An antibody Fv against type III pantothenate kinase

Our target is type III pantothenate kinase (coaX) from Pseudoalteromonas translucida.

Here is its sequence: MKLLIDVGNTSLKAKLWQNEQVQACDLNNLPWHAITHVIYACVGRSELLNAILAQAAFNSISCFEAKVTKTLGGLTCAYEHFNNLGIDRWLALIASFTLYPNKACIVVDAGTATTIDVLNCDGQHLGGWILPGLDLMTRSLTQNTQRVFDDENTPFTNQLGINTPNGLKNGALVATIGAINQAKPYLNDKNTQIIFAGGYGSLLQQQFKESIFDPMLVIKGLNYWYELDENSNKL

And here is the starting Fv, numbered sequentially along each chain: VH: EVQLVQSGAEVKKPGSSVKVSCKASGGTFSSYAISWVRQAPGQGLEWMGVIIPIFGTANYAQKFQGRVTITADESTSTAYMELSSLRSEDTAVYYCARDYYDSSGYYLDYWGQGTLVTVSS VL: NFMLTQPHSVSESPGKTVTISCTRSSGSIASNYVQWYQQRPGSAPTTVIYEDNQRPSGVPDRFSGSIDSSSNSASLTISGLKTEDEADYYCQSYDYSNHWVVFGGGTKLTVL

All the structures and binding effects are computed rather than measured, so they may be mistaken.

We begin with VH tyrosine 100 to tryptophan in CDR-H3, plus VL tyrosine 96 to serine and VL tryptophan 100 to tyrosine in CDR-L3. The starting Fv cannot be placed reliably on the target, so we cannot say what the old residues touch. This variant brings no predicted gain and no loss. Its placement is just as uncertain, and the start remains the running best.

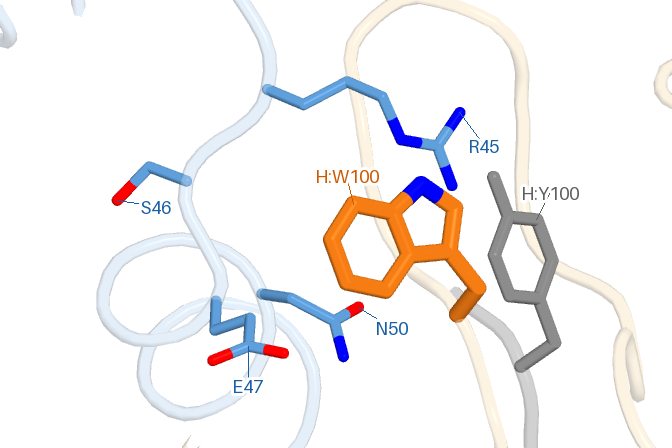
VH tyrosine 100 to tryptophan is shown with the old side chain in gray, the new one in orange, and target Arg45, Glu47 and Asn50 in blue. Here and below, any dashes link polar atoms that lie close in one sampled model; the text goes by what most predictions agree on, which may be fewer bonds.

The next step combines the same two VL mutations with VH valine 50 to isoleucine in CDR-H2, another residue without known contacts. Taken as a set, they appear binding-neutral in the prediction. No dependable interface emerges, and we keep the start.

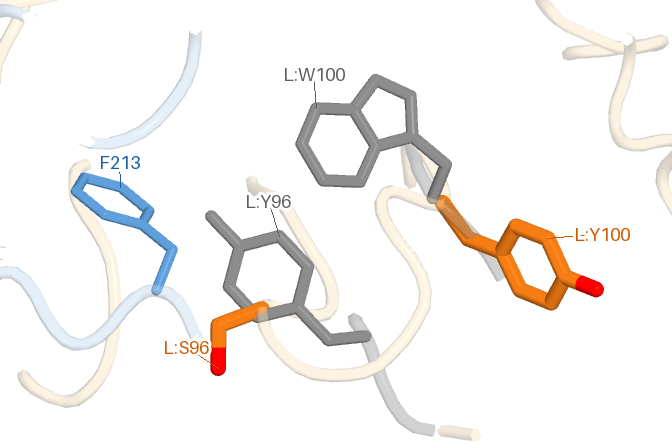
VL tyrosine 96 to serine and tryptophan 100 to tyrosine appear near target Phe213, with the old binder overlaid on the new pose.

Now we change VH alone: isoleucine 54 to tyrosine and phenylalanine 55 to glutamine in CDR-H2, and serine 104 to valine in CDR-H3. Predicted affinity stays as poor as that of the running best. There are no trustworthy contacts before or after, and nothing carries forward.

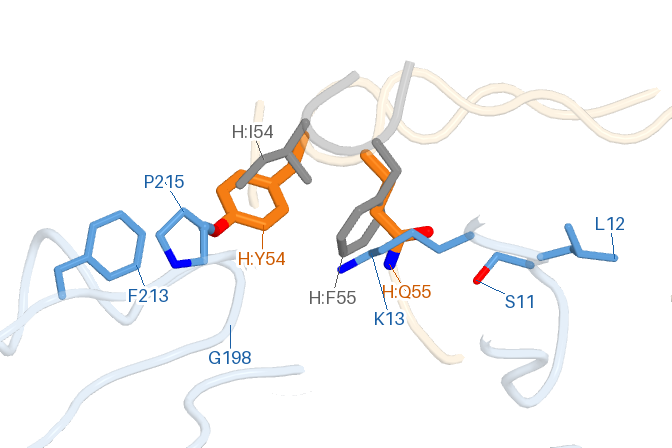
VH isoleucine 54 to tyrosine and phenylalanine 55 to glutamine are overlaid on the new pose near target Lys13, Phe213 and Pro215.

We then try VH phenylalanine 55 to tryptophan, again with VL tyrosine 96 to serine and tryptophan 100 to tyrosine. If these mutations are made, the Fv is expected to bind equally poorly. It still finds no definite site, so the start stands.

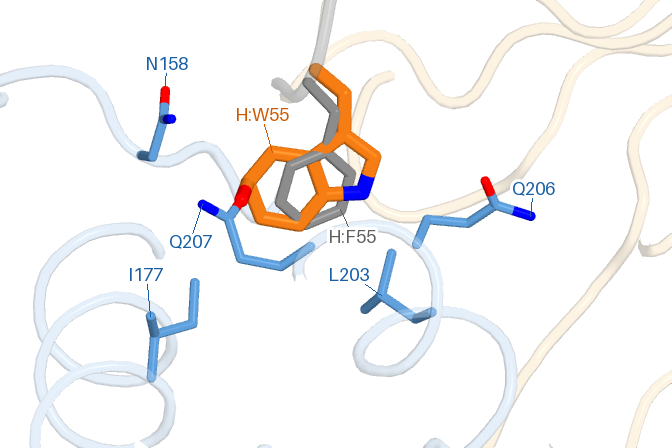
VH phenylalanine 55 to tryptophan is overlaid on the new pose near target Ile177, Leu203 and Gln206.

Next, that VL pair accompanies VH alanine 33 to valine in CDR-H1, where the alanine has no established partner. This variant is a keeper, predicted to bind far better, and all three mutations enter the running best.

We now have an interface to look at. VH Val33 rests against Ala51 and Ala54, about one turn apart on a target helix. Alanines leave a shallow, nonpolar surface, and valine's two extra methyl groups plausibly fill the space above it. Neither VL Ser96 nor VL Tyr100 makes a lasting contact, and the pair has not helped in its other combinations. That points toward the valine, although this step does not isolate it.

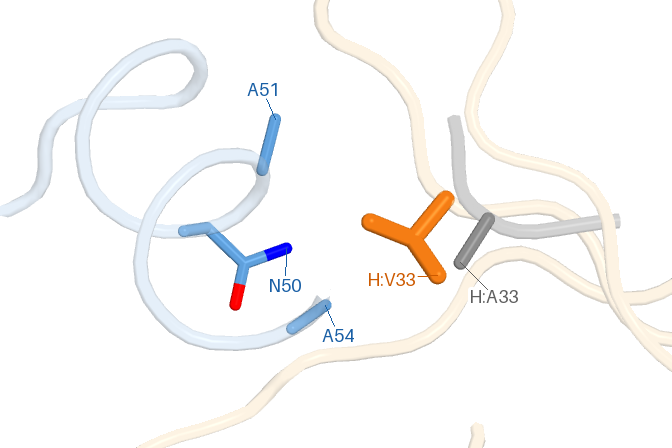
VH alanine 33 to valine is shown beside target Asn50, Ala51 and Ala54.

From here we take VH valine 33 to alanine and VH valine 50 to tryptophan. The first valine covers those two target alanines, and the second leans on target Phe58. Taken together, the mutations appear to disfavor predicted binding strongly, and we keep neither. The Fv loses its defined placement. Tryptophan might crowd Phe58, but we cannot separate that from the loss of the valine at 33.

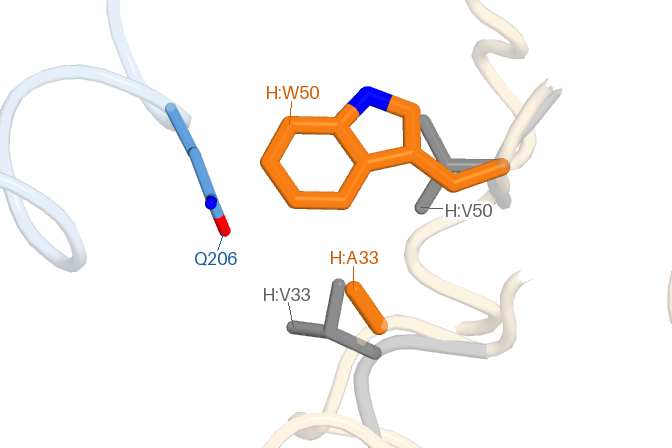
VH valine 33 to alanine and valine 50 to tryptophan are overlaid on the new pose, with target Gln206 drawn.

In CDR-L3, we change VL histidine 99 to tryptophan. The histidine hydrogen-bonds to target Ser60 and to the backbone of target Ala57. Predicted affinity improves slightly, and this becomes the running best. The tryptophan gives up those bonds and lies against target Ala57 and Phe58. A broad aromatic ring probably suits this nonpolar part of the helix, while the lost hydrogen bonds may explain why the gain is small.

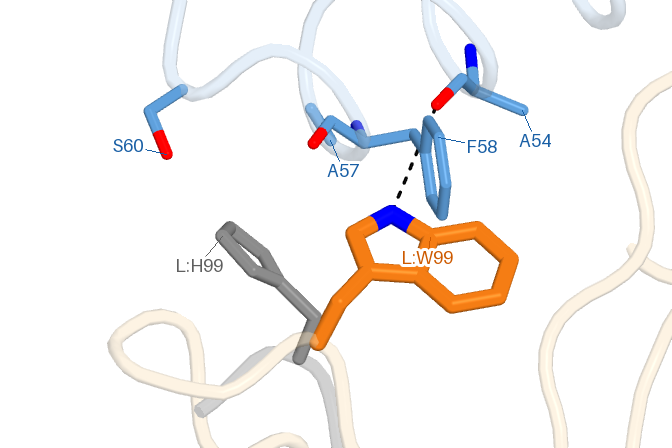
VL histidine 99 to tryptophan is shown with target Ala54, Ala57, Phe58 and Ser60.

The following step combines VH threonine 28 to lysine, VH valine 33 to alanine and VL tryptophan 99 to histidine. The threonine, in CDR-H1, hydrogen-bonds through its backbone to target Glu47, while the other two cover the helix's alanines and Phe58. If these mutations are made, the Fv is expected to bind far worse, so we set them aside. No reliable pose remains. With two packing residues removed at once, we learn little about the lysine.

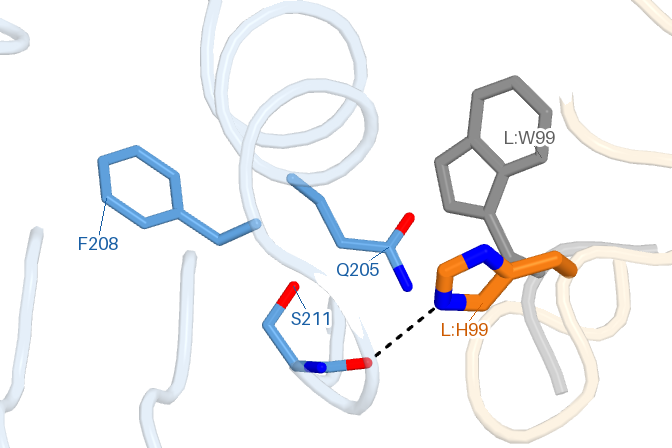
VL tryptophan 99 to histidine is overlaid on the new pose near target Gln205, Phe208 and Ser211.

Now we make just one mutation, VH valine 33 to alanine, at the contact with target Ala51 and Ala54. This variant is one to drop, predicted to bind far worse. The Fv no longer settles on a site, even with all its VL mutations in place. Here the valine's contribution is isolated, and the likely reading is that its close fit against the helix anchors the whole arrangement.

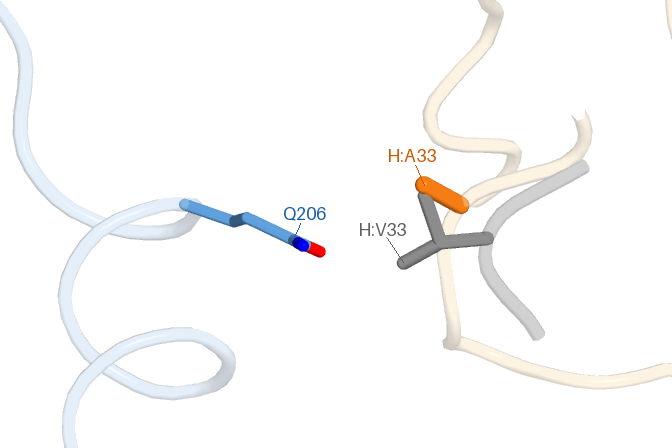
VH valine 33 to alanine is overlaid on the new pose, with target Gln206 drawn.

We next combine VH serine 30 to isoleucine with VH valine 33 to alanine and VL tryptophan 99 to histidine. The serine, in CDR-H1, has no consistent partner, whereas the other two sit on the target helix. Taken together, these appear to weaken computed binding greatly, and the running best stays. The pose is again uncertain. Losing the valine could account for that, so we can say only that isoleucine does not compensate.

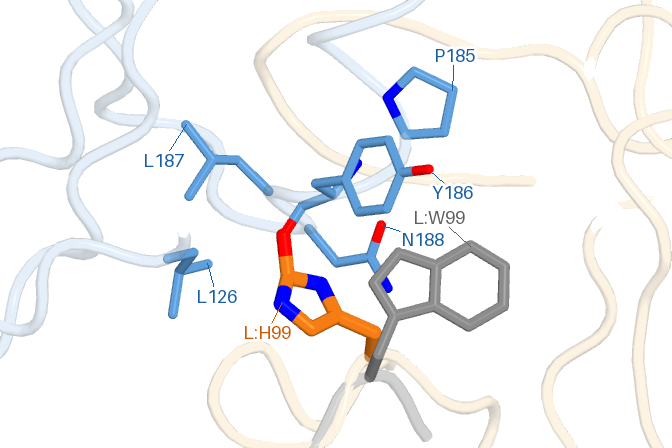
VL tryptophan 99 to histidine is overlaid on the new pose near target Leu126, Pro185 and Tyr186.

Within CDR-H1, we try VH serine 30 to arginine and VH serine 31 to threonine. Ser30 makes no regular contact, while Ser31 touches target Glu47 and Leu48. Predicted affinity is about level with the running best, which we retain.

The arginine hydrogen-bonds to Asn28 in a target loop, and the threonine keeps the old packing while adding a hydrogen bond to Glu47. VH Tyr100 gains a hydrogen bond to target Arg45, and both it and VH Tyr101 now press against target Asn50. However, VH Thr28 and Tyr32 let go of Glu47, and VH Val33 loses target Ala51. The gains and losses seem to cancel.

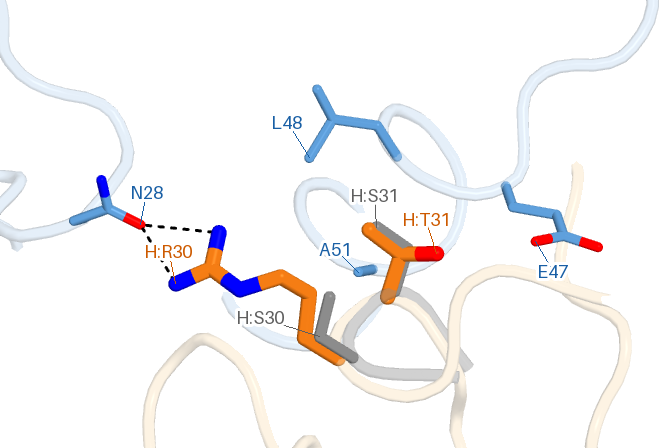
VH serine 30 to arginine and serine 31 to threonine are shown with target Asn28, Glu47 and Leu48.

Then comes VH asparagine 59 to tyrosine in CDR-H2, with VH valine 33 to alanine and VL tryptophan 99 to histidine. The asparagine and tryptophan both touch target Phe58, and the valine meets target Ala51 and Ala54. If these mutations are made, binding is predicted to be far worse, and we discard them. Without a credible pose, we cannot tell whether tyrosine could pair with Phe58. The missing valine is again a likely cause.

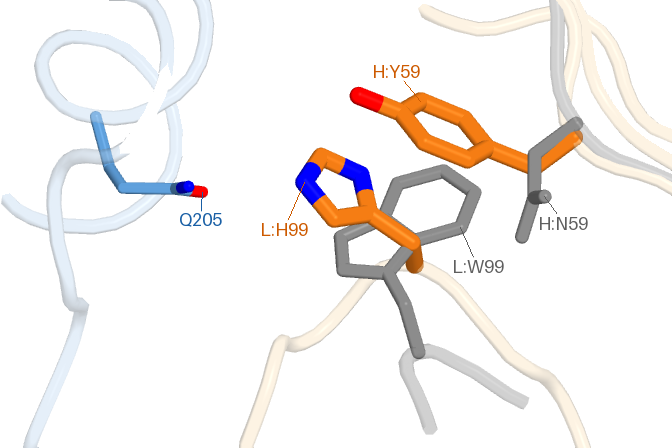
VL tryptophan 99 to histidine and VH asparagine 59 to tyrosine are overlaid on the new pose, with target Gln205 drawn.

Turning to CDR-H3, we change VH aspartate 102 to serine, tyrosine 106 to phenylalanine and leucine 108 to phenylalanine. The aspartate only grazes target Tyr40 and Leu53, and the others have no stable contact. This variant is a keeper, predicted to bind better, and all three mutations join the running best.

None of the new side chains touches the target consistently, so contacts do not explain the gain. Removing a charge near nonpolar target residues may help, or the phenylalanines may support the loop's shape, but no single mutation can take the credit.

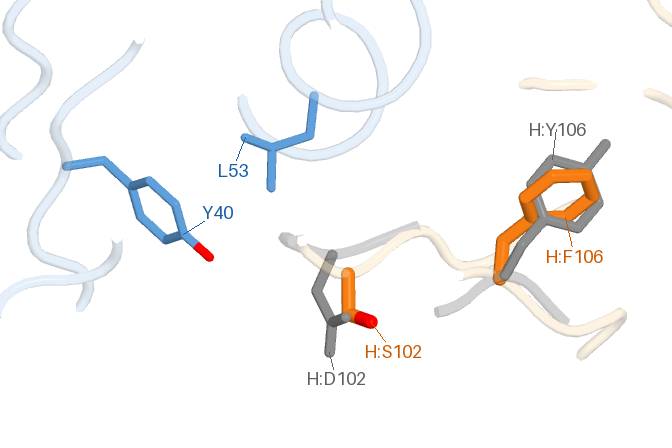
VH aspartate 102 to serine and tyrosine 106 to phenylalanine are shown with target Tyr40 and Leu53.

Back in CDR-H1, we take VH glycine 26 to asparagine, at a position with no regular target partner. Taken on its own, this appears roughly binding-neutral in the prediction, and we keep the glycine. The asparagine finds no partner either, probably because it lies outside the interface. The backbone hydrogen bond from VH Thr28 to target Glu47 disappears at little apparent cost.

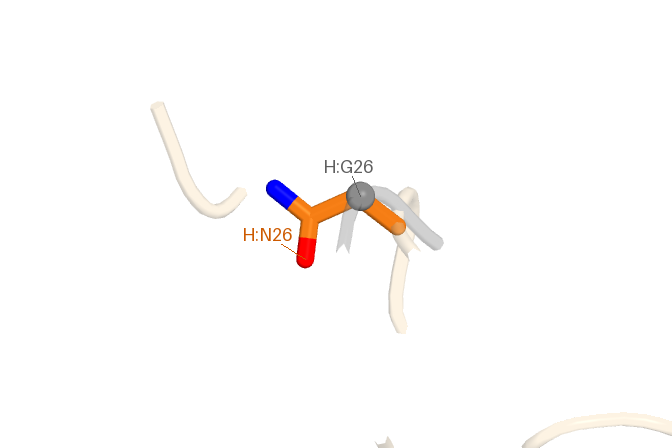
VH glycine 26 to asparagine is shown, with no target residue near enough to draw.

We also try VH serine 103 to arginine in CDR-H3, where the serine rests against Cys63 on a target strand. Predicted affinity is about unchanged, and the running best keeps its serine. The arginine hydrogen-bonds to the Cys63 backbone, and VH Phe106 now reaches target Ala54 and Phe58. Meanwhile, VH Val33 and Ile52 lose target Ala51, and VH Thr57 loses its packing against target Gln55. This looks like an even exchange of contacts.

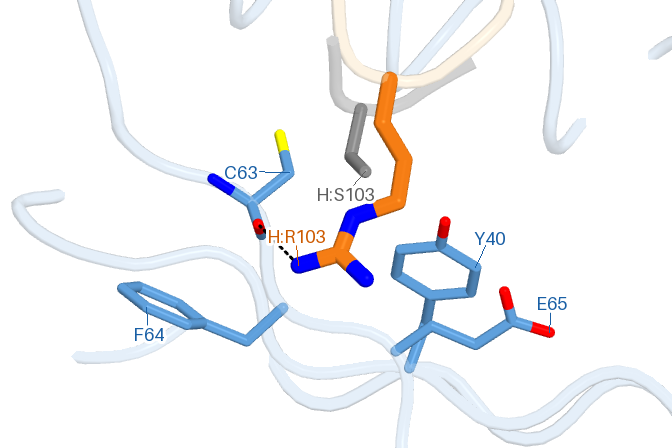
VH serine 103 to arginine is shown with target Tyr40, Cys63, Phe64 and Glu65.

The best design overall therefore carries Val33, Ser102, Phe106 and Phe108 in VH, and Ser96, Trp99 and Tyr100 in VL. It is predicted to bind far better than the start, with moderate confidence in the modelled interface.

Here is its sequence: VH: EVQLVQSGAEVKKPGSSVKVSCKASGGTFSSYVISWVRQAPGQGLEWMGVIIPIFGTANYAQKFQGRVTITADESTSTAYMELSSLRSEDTAVYYCARDYYSSSGFYFDYWGQGTLVTVSS VL: NFMLTQPHSVSESPGKTVTISCTRSSGSIASNYVQWYQQRPGSAPTTVIYEDNQRPSGVPDRFSGSIDSSSNSASLTISGLKTEDEADYYCQSYDSSNWYVVFGGGTKLTVL

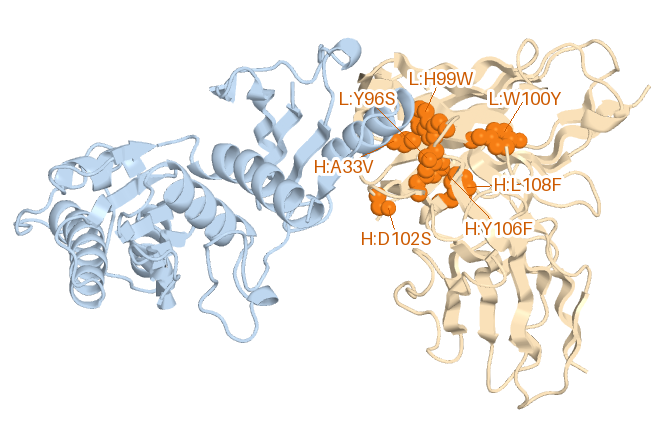
The final complex is shown with the target in pale blue, the Fv in pale orange, and side chains that differ from the start as orange spheres.

So what does this target want? The predictions favor a close, largely nonpolar fit along its helix from Glu47 to Phe58. The clearest preference is at VH 33, for a compact, branched valine over target Ala51 and Ala54. VH Ile52, Phe55 and Tyr101 extend that hydrophobic cover, with Phe55 also reaching target Trp32. Target Phe58 meets VH Thr57 and Asn59 and the large ring of VL Trp99, which is slightly preferred to histidine.

Polar partners surround this patch in the model, though their individual worth is untested. VH Arg98 forms a salt bridge with target Glu47, and VH Asp109 forms one with target Arg45, perhaps offsetting the closeness of the two arginines. VH Thr57 hydrogen-bonds to target Gln55, and the backbones of VH Asp99 and Tyr101 bond to target Asn50.

The predictions also favor VH Ser102, Phe106 and Phe108 as a group. They give little reward for new hydrogen bonds at the rim that come with lost contacts on the helix. Above all, they argue against shrinking VH 33 to alanine, since no design with alanine there finds a reliable pose.